User: The target is a PRC-barrel domain protein from Archaeoglobi.

Target sequence: MIGEISTLLGLKVYTDEGRYVGVVKDLVLDVENRRIKSLAISDYNKTLINSKAKGVLIPYRLVKAVGDIVIVKDVFKAKKEED

Starting nanobody, numbered sequentially along the chain: QVQLVETGGGLVQPGGSLRLSCTASGFLLFLADARWVRQAPGKGLEWLSGITGLEGYTTYADSVKGRFTISRDNAKNTLYLQMNSLQPDDTAVYFCAADLGGGGKSPGTFSPSDYWGQGTQVTVSS

This is the structural model for those sequences.
């Protein structure tokens, strides 16, 4: 568990549609259940995430794969309108 | 950091209406299961309404069903509670709360591990 946590820090996050999301800066843990609750994302894609905060939390339940990058489900609707 | 800030409380006459707002920062509200909870003077916390992340499925406690409406504006990252037909026993501090990491939630629940706002006072008095 501890090794898996440190492996996530600094990884780039992309959606399963190939859109860049941001970089994992930190993690929010659920200590009682021994699991990762959220990823704290920095340097995020402002087209996908309209926020002024330095970091934004992404729920860990959206993570589909972790390797050299983190892949999350693409739930961002910024370009759904086809404009 | 993560923050929830409620606004819109105040004094209203019986039968009146108020709209509460809860603005989130540090996370995307549409990814969270969000809820409104109140605490009347001298009483415990009462869950009122919830909206699920992504799909936006809404639920209501029987005590407010038909009178209160939960909604959110994803562009403004803001949760709302429209309260109609207010009565004196609706007097309470109203809180918004959000759960980001629990996954599948029960609509009628809340937890100390949710993120919570500071609350806004609603007083219904003639």
């Amino acid at each position: 568990m501890i090794g898996e946590i440190s492996t996530l820090l600094g990884l780039k996050v992309y959606t399963d549609e190939g859109r860049y999301v941001g970089v994992v800066k930190d993690l929010v843990l659920d200590v009682e259940n021994r699991r990762i609750k959220s990823l704290a994302i920095s340097d995020y894609n402002k087209t996908l995430i309209n926020s002024k905060a330095k970091g934004v939390l992404i729920p860990y339940r959206l993570v589909k794969a972790v390797g050299d990058i983190v892949i999350v489900k693409d739930v961002f609707k910024a370009k759904k309108e086809e404009d | 950091q993560v923050q929830l800030v409620e606004t819109g409380g105040g004094l209203v006459q019986p039968g009146g209406s108020l709209r509460l707002s809860c603005t989130a920062s540090g996370f995307l509200l549409f990814l969270a299961d969000a809820r409104w909870v109140r605490q009347a003077p001298g009483k415990g916390l009462e869950w009122l309404s919830g909206i699920t992340g992504l799909e936006g499925y809404t639920t209501y406690a029987d005590s407010v069903k038909g009178r209160f409406t939960i909604s959110r504006d994803n562009a403004k990252n803001t949760l709302y509670l429209q309260m109609n037909s207010l009565q004196p026993d609706d007097t309470a501090v109203y809180f918004c709360a959000a759960d980001l990491g629990g996954g599948g939630k029960s609509p009628g629940t809340f937890s100390p591990s949710d993120y919570w706002g500071q609350g806004t006072q609603v007083t219904v008095s003639s």

Reply: Every structure and binding outcome here is a prediction from a modeled interface, not a measurement.

User: Round 1 is L31D, in the nanobody's CDR1. L31 rests against target P59 and L62, and its backbone hydrogen-bonds to target R61. What happens?

Reply: The mutation is predicted to impair binding, so the starting design remains the baseline. No reliable pose emerges. Placing a charge against two nonpolar residues is probably costly.

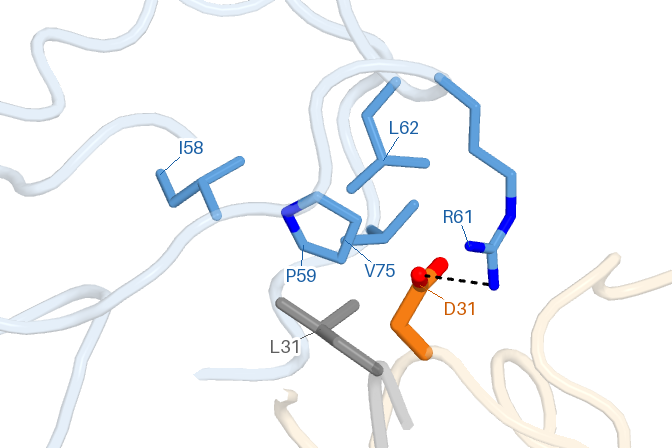
L31D beside target P59, R61 and L62, with the old side chain gray, the new one orange and target residues blue. Dashes in these pictures mark polar contacts in a single prediction; the text counts only contacts that most of the models share.

User: Round 2 is G26R. This CDR1 glycine makes a backbone-to-backbone hydrogen bond with target L57.

Reply: It underperforms in silico and is dropped. The variant cannot be placed with confidence, but a long side chain may hinder the backbone's close approach to the target strand.

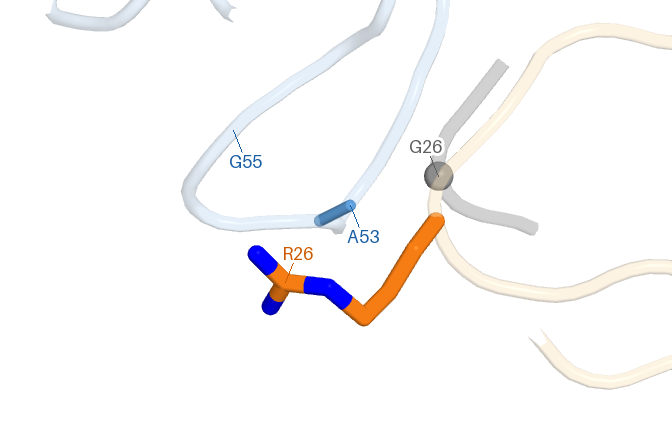
G26R near target A53 and G55.

User: Round 3 combines G26K, at that same backbone contact, with D99K in CDR3, where the aspartate grazes target K37.

Reply: The pair is predicted to impair binding, and the baseline stays. The pose is uncertain. Losing the glycine may hurt again, or K99 may repel target K37, but the effects cannot be separated.

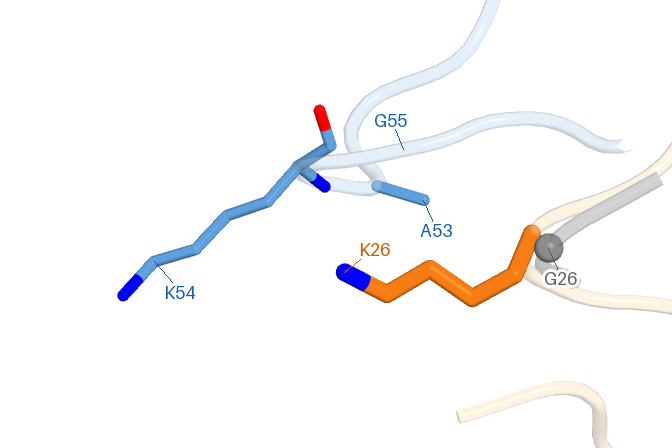
G26K laid onto the earlier design's pose, near target A53, K54 and G55.

User: Round 4 is L54T in CDR2, where the leucine lies against target V75.

Reply: Threonine underperforms in silico, so leucine stays. With no dependable pose, I can only infer that a shorter, more polar side chain covers the target valine less well.

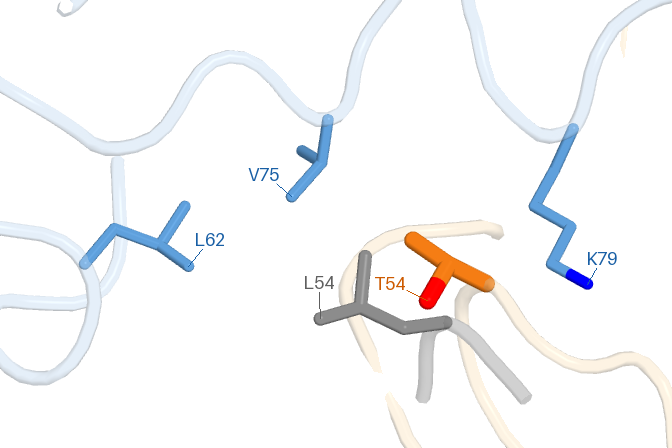
L54T with target L62, V75 and K79.

User: Round 5 brings L100V and G103D to CDR3. L100 contacts target L57 and hydrogen-bonds through its backbone to target R61, while G103 has no consistent partner.

Reply: Together they are predicted to improve binding greatly, and both enter the baseline. V100 contacts target L57 and P59, while D103 only brushes R61. The backbones of binder G101 and G102 gain hydrogen bonds to target R35 and R61, respectively. The loop seems to seat better, though neither mutation can take the credit alone.

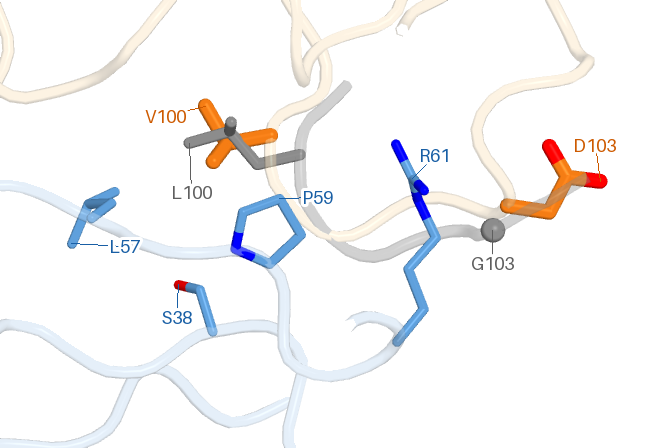
L100V and G103D with target S38, L57, P59 and R61.

User: Round 6 pairs L28F with G102P. L28 sits against target I49 and F76, and G102 has that backbone bond to R61.

Reply: This variant underperforms the baseline in silico and is set aside. F28 adds target V56 and I58 to its contacts, and P102 touches R61 without the hydrogen bond. Binder D103 gains target R35, but L54 loses target V75 and V100 loses target P59. Added bulk or a stiffer loop may shift the binder off useful contacts.

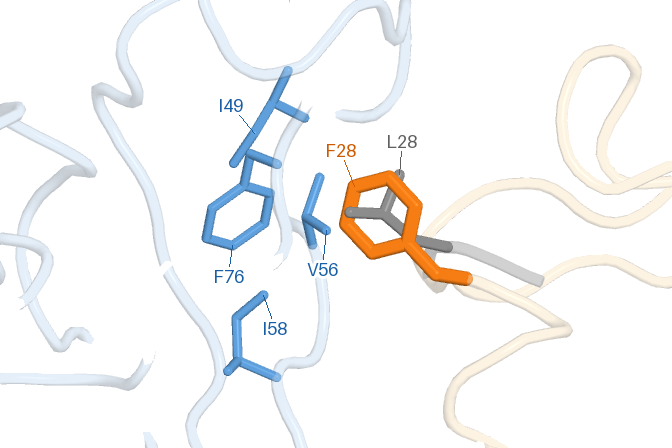
L28F among target I49, V56, I58 and F76.

User: Round 7 is F30Y in CDR1. The phenylalanine leans on target V75. What does a hydroxyl do?

Reply: It is predicted to improve binding, and Y30 is carried forward. The ring now lies against target F76 and K77, and the residue hydrogen-bonds to the K77 backbone. The hydroxyl probably anchors the ring on this target loop.

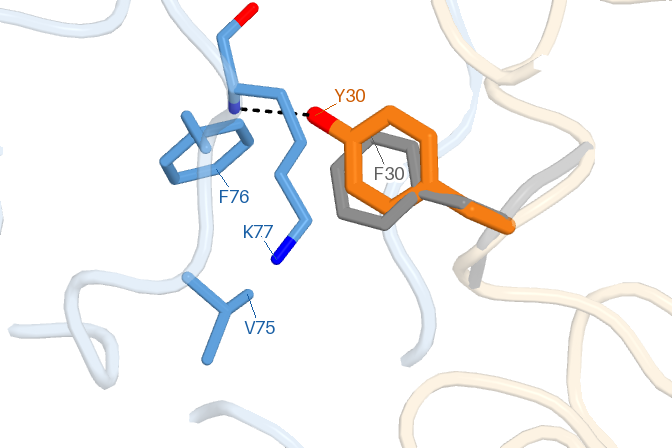
F30Y beside target V75, F76 and K77.

User: Round 8 combines L28N and V100I. L28 touches target I49 and F76, and V100 touches target L57 and P59.

Reply: The combination underperforms badly in silico, and neither is kept. No trustworthy pose is available. Polar asparagine may suit the hydrophobic patch poorly, or isoleucine may crowd the valine's site.

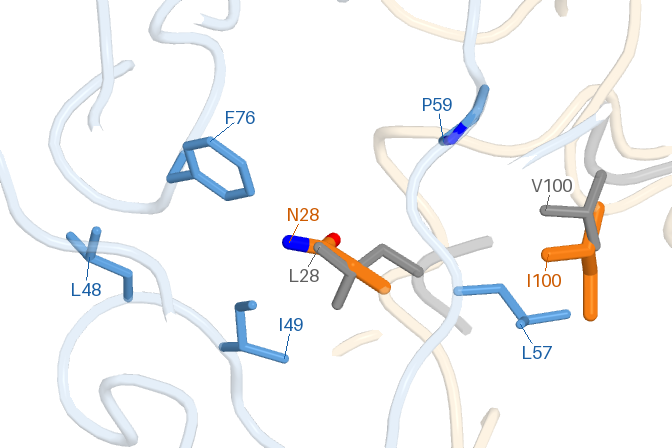
V100I and L28N with target I49, L57, P59 and F76.

User: Round 9 is T109Q, at a CDR3 position with no lasting target contact.

Reply: Predicted binding is essentially unchanged, so T109 stays. Glutamine finds no steady partner either, which likely explains the result.

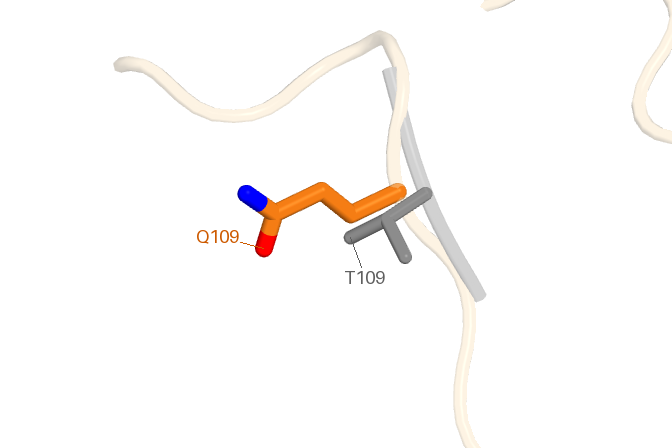
T109Q, with no target residue close enough to be drawn.

User: Round 10 is G53W in CDR2. This glycine also lacks a steady target contact.

Reply: Tryptophan outperforms it in silico and joins the baseline. W53 spreads over target P59, R61 and L62, while binder L31 loses its backbone bond to R61. The surface covered by the broad ring apparently outweighs that loss.

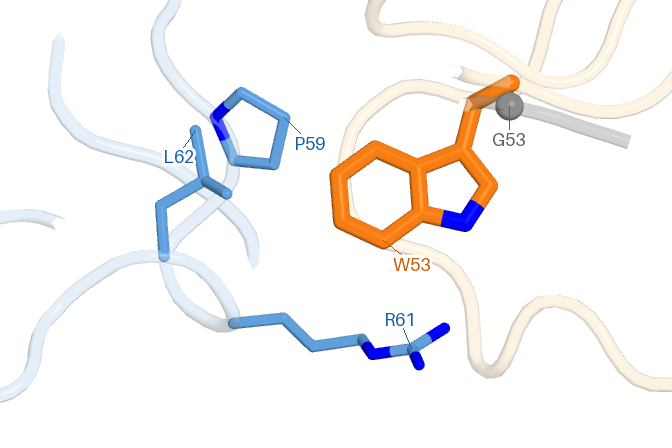
G53W with target P59, R61 and L62.

User: Round 11 makes G104A and Y115H in CDR3. G104 skims target R61, and Y115 rests on target L57.

Reply: The result is about level in silico, and the baseline holds. A104 still skims R61, H115 hardly reaches L57, and binder D103 gains a salt bridge with target R35. The gain and loss may cancel, or both may matter little.

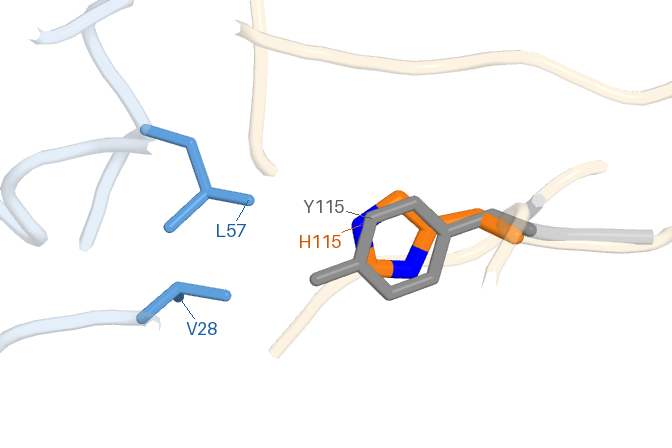
Y115H near target V28 and L57.

User: Round 12 is W53A with V100L. W53 covers target P59, R61 and L62, and V100 meets target L57 and P59.

Reply: These mutations are predicted to impair binding and are not adopted. A53 retains only a glancing contact with target R61, whereas L100 keeps both of valine's partners and adds a backbone bond to R61. Losing the ring is a plausible cause, consistent with round 10, though leucine may contribute.

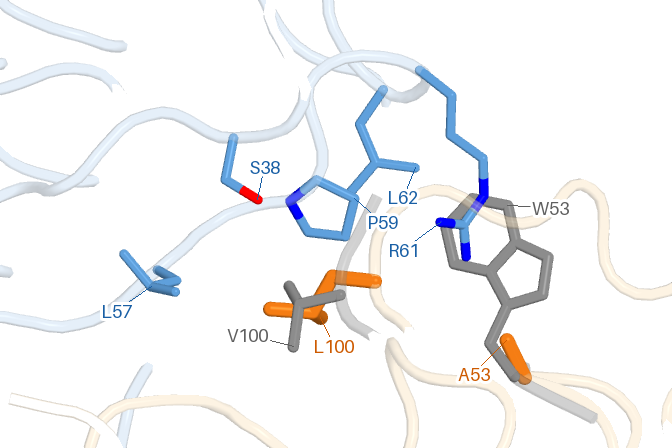
V100L and W53A with target L57, P59, R61 and L62.

User: Round 13 pairs Y30W with G102K. Y30 contacts target F76 and K77 and bonds to the K77 backbone. G102 now only grazes target R35, K37 and R61.

Reply: In silico, the pair underperforms by a wide margin, leaving the baseline intact. W30 touches target V75 and F76 but lacks the K77 bond. The K102 backbone bonds to target R61, and binder F27 gains target L57. The lost tyrosine anchor, or a lysine among positive target residues, could be responsible.

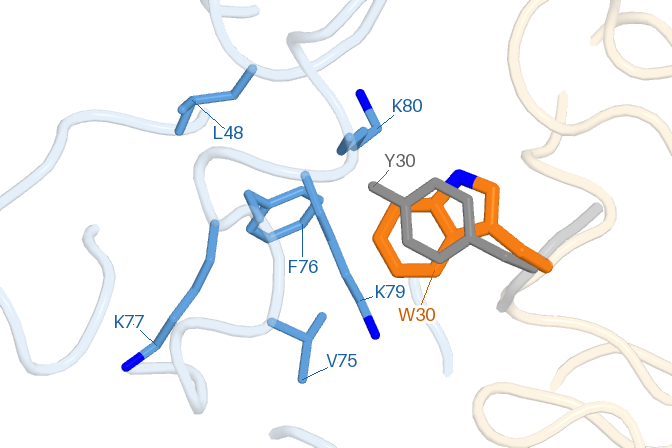
Y30W beside target V75, F76 and K77.

User: Round 14 is L31Y. The leucine still sits against target P59 and L62.

Reply: Tyrosine is predicted to impair binding severely, so L31 remains. The modeling settles on no clear pose. Taken with L31D, this suggests a site suited to a nonpolar side chain of moderate size.

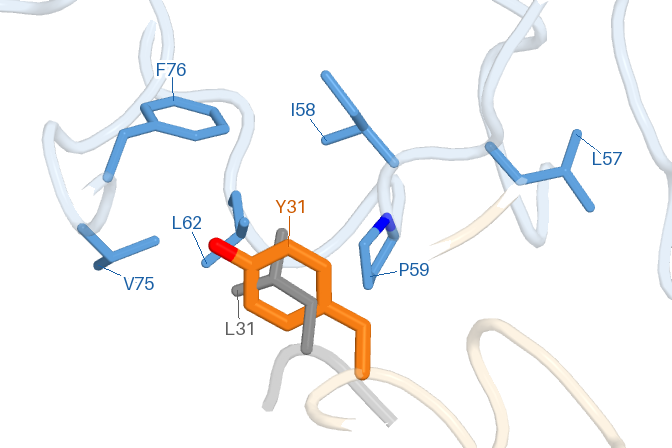
L31Y among target I58, P59, L62 and V75.

User: Round 15 is V100W alone, replacing the valine that contacts target L57 and P59.

Reply: It underperforms sharply in silico and is discarded. W100 keeps both contacts and adds target S38, and binder D33 gains a salt bridge with target R61, but binder W53 loses target P59. The large ring probably displaces its neighbors at the interface.

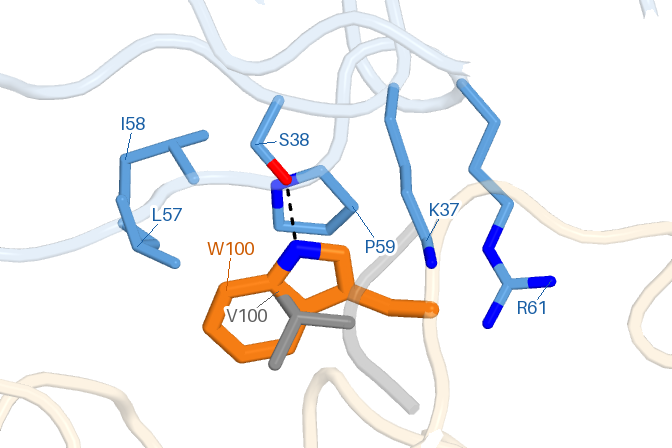
V100W with target S38, L57, P59 and R61.

User: Round 16 is G104D, at the glycine that lightly touches target R61.

Reply: Predicted binding stays about the same, and G104 is retained. D104 forms a salt bridge with target R61, but the cost of stripping water from the charges may offset the attraction.

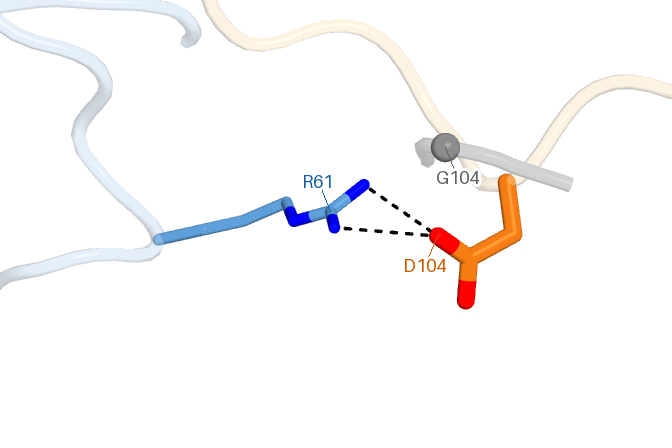
G104D beside target R61.

User: Which design is best overall, and what does this target want from a binder?

Reply: The baseline from round 10, carrying F30Y, G53W, L100V and G103D, far outperforms the start in silico, and its interface is modeled with confidence.

Final sequence: QVQLVETGGGLVQPGGSLRLSCTASGFLLYLADARWVRQAPGKGLEWLSGITWLEGYTTYADSVKGRFTISRDNAKNTLYLQMNSLQPDDTAVYFCAADVGGDGKSPGTFSPSDYWGQGTQVTVSS

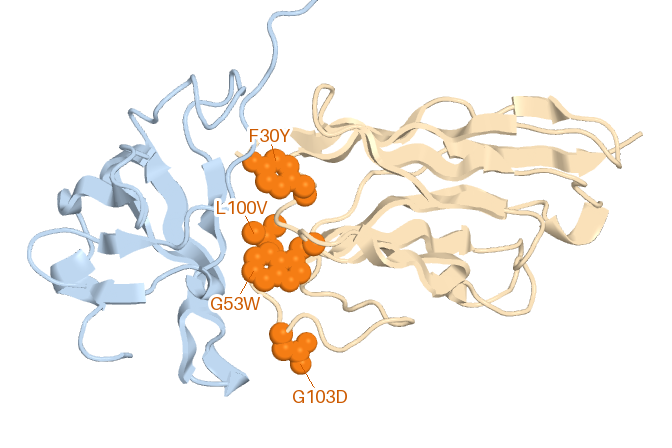
The final complex, with the target pale blue, the binder pale orange and side chains that differ from the start as orange spheres.

The predictions favor nonpolar side chains of well-matched size around target L57, P59 and L62: leucine at binder position 31, tryptophan at 53 and compact valine at 100. Binder V2 and Y115 also lie against target L57, and glycine at 26 pairs with its backbone. On the target's loops, the favored binder residues are L28 against I49 and F76, L54 against V75, and Y30 bonded to the K77 backbone.

CDR3 meets the target's positive residues through a salt bridge from D99 to K37 and backbone bonds from G101 to R35 and D103 to R61, although a further salt bridge from position 104 brings no predicted gain.

The predictions argue against aspartate or tyrosine at binder position 31, threonine at 54, tryptophan at 100 and long positive side chains at 26. They also disfavor the replacements at 28 and 102, along with Y30W and D99K, though that evidence comes only from paired mutations. Added bulk is favored where there appears to be room, as at 53, and disfavored where it seems to disturb existing contacts.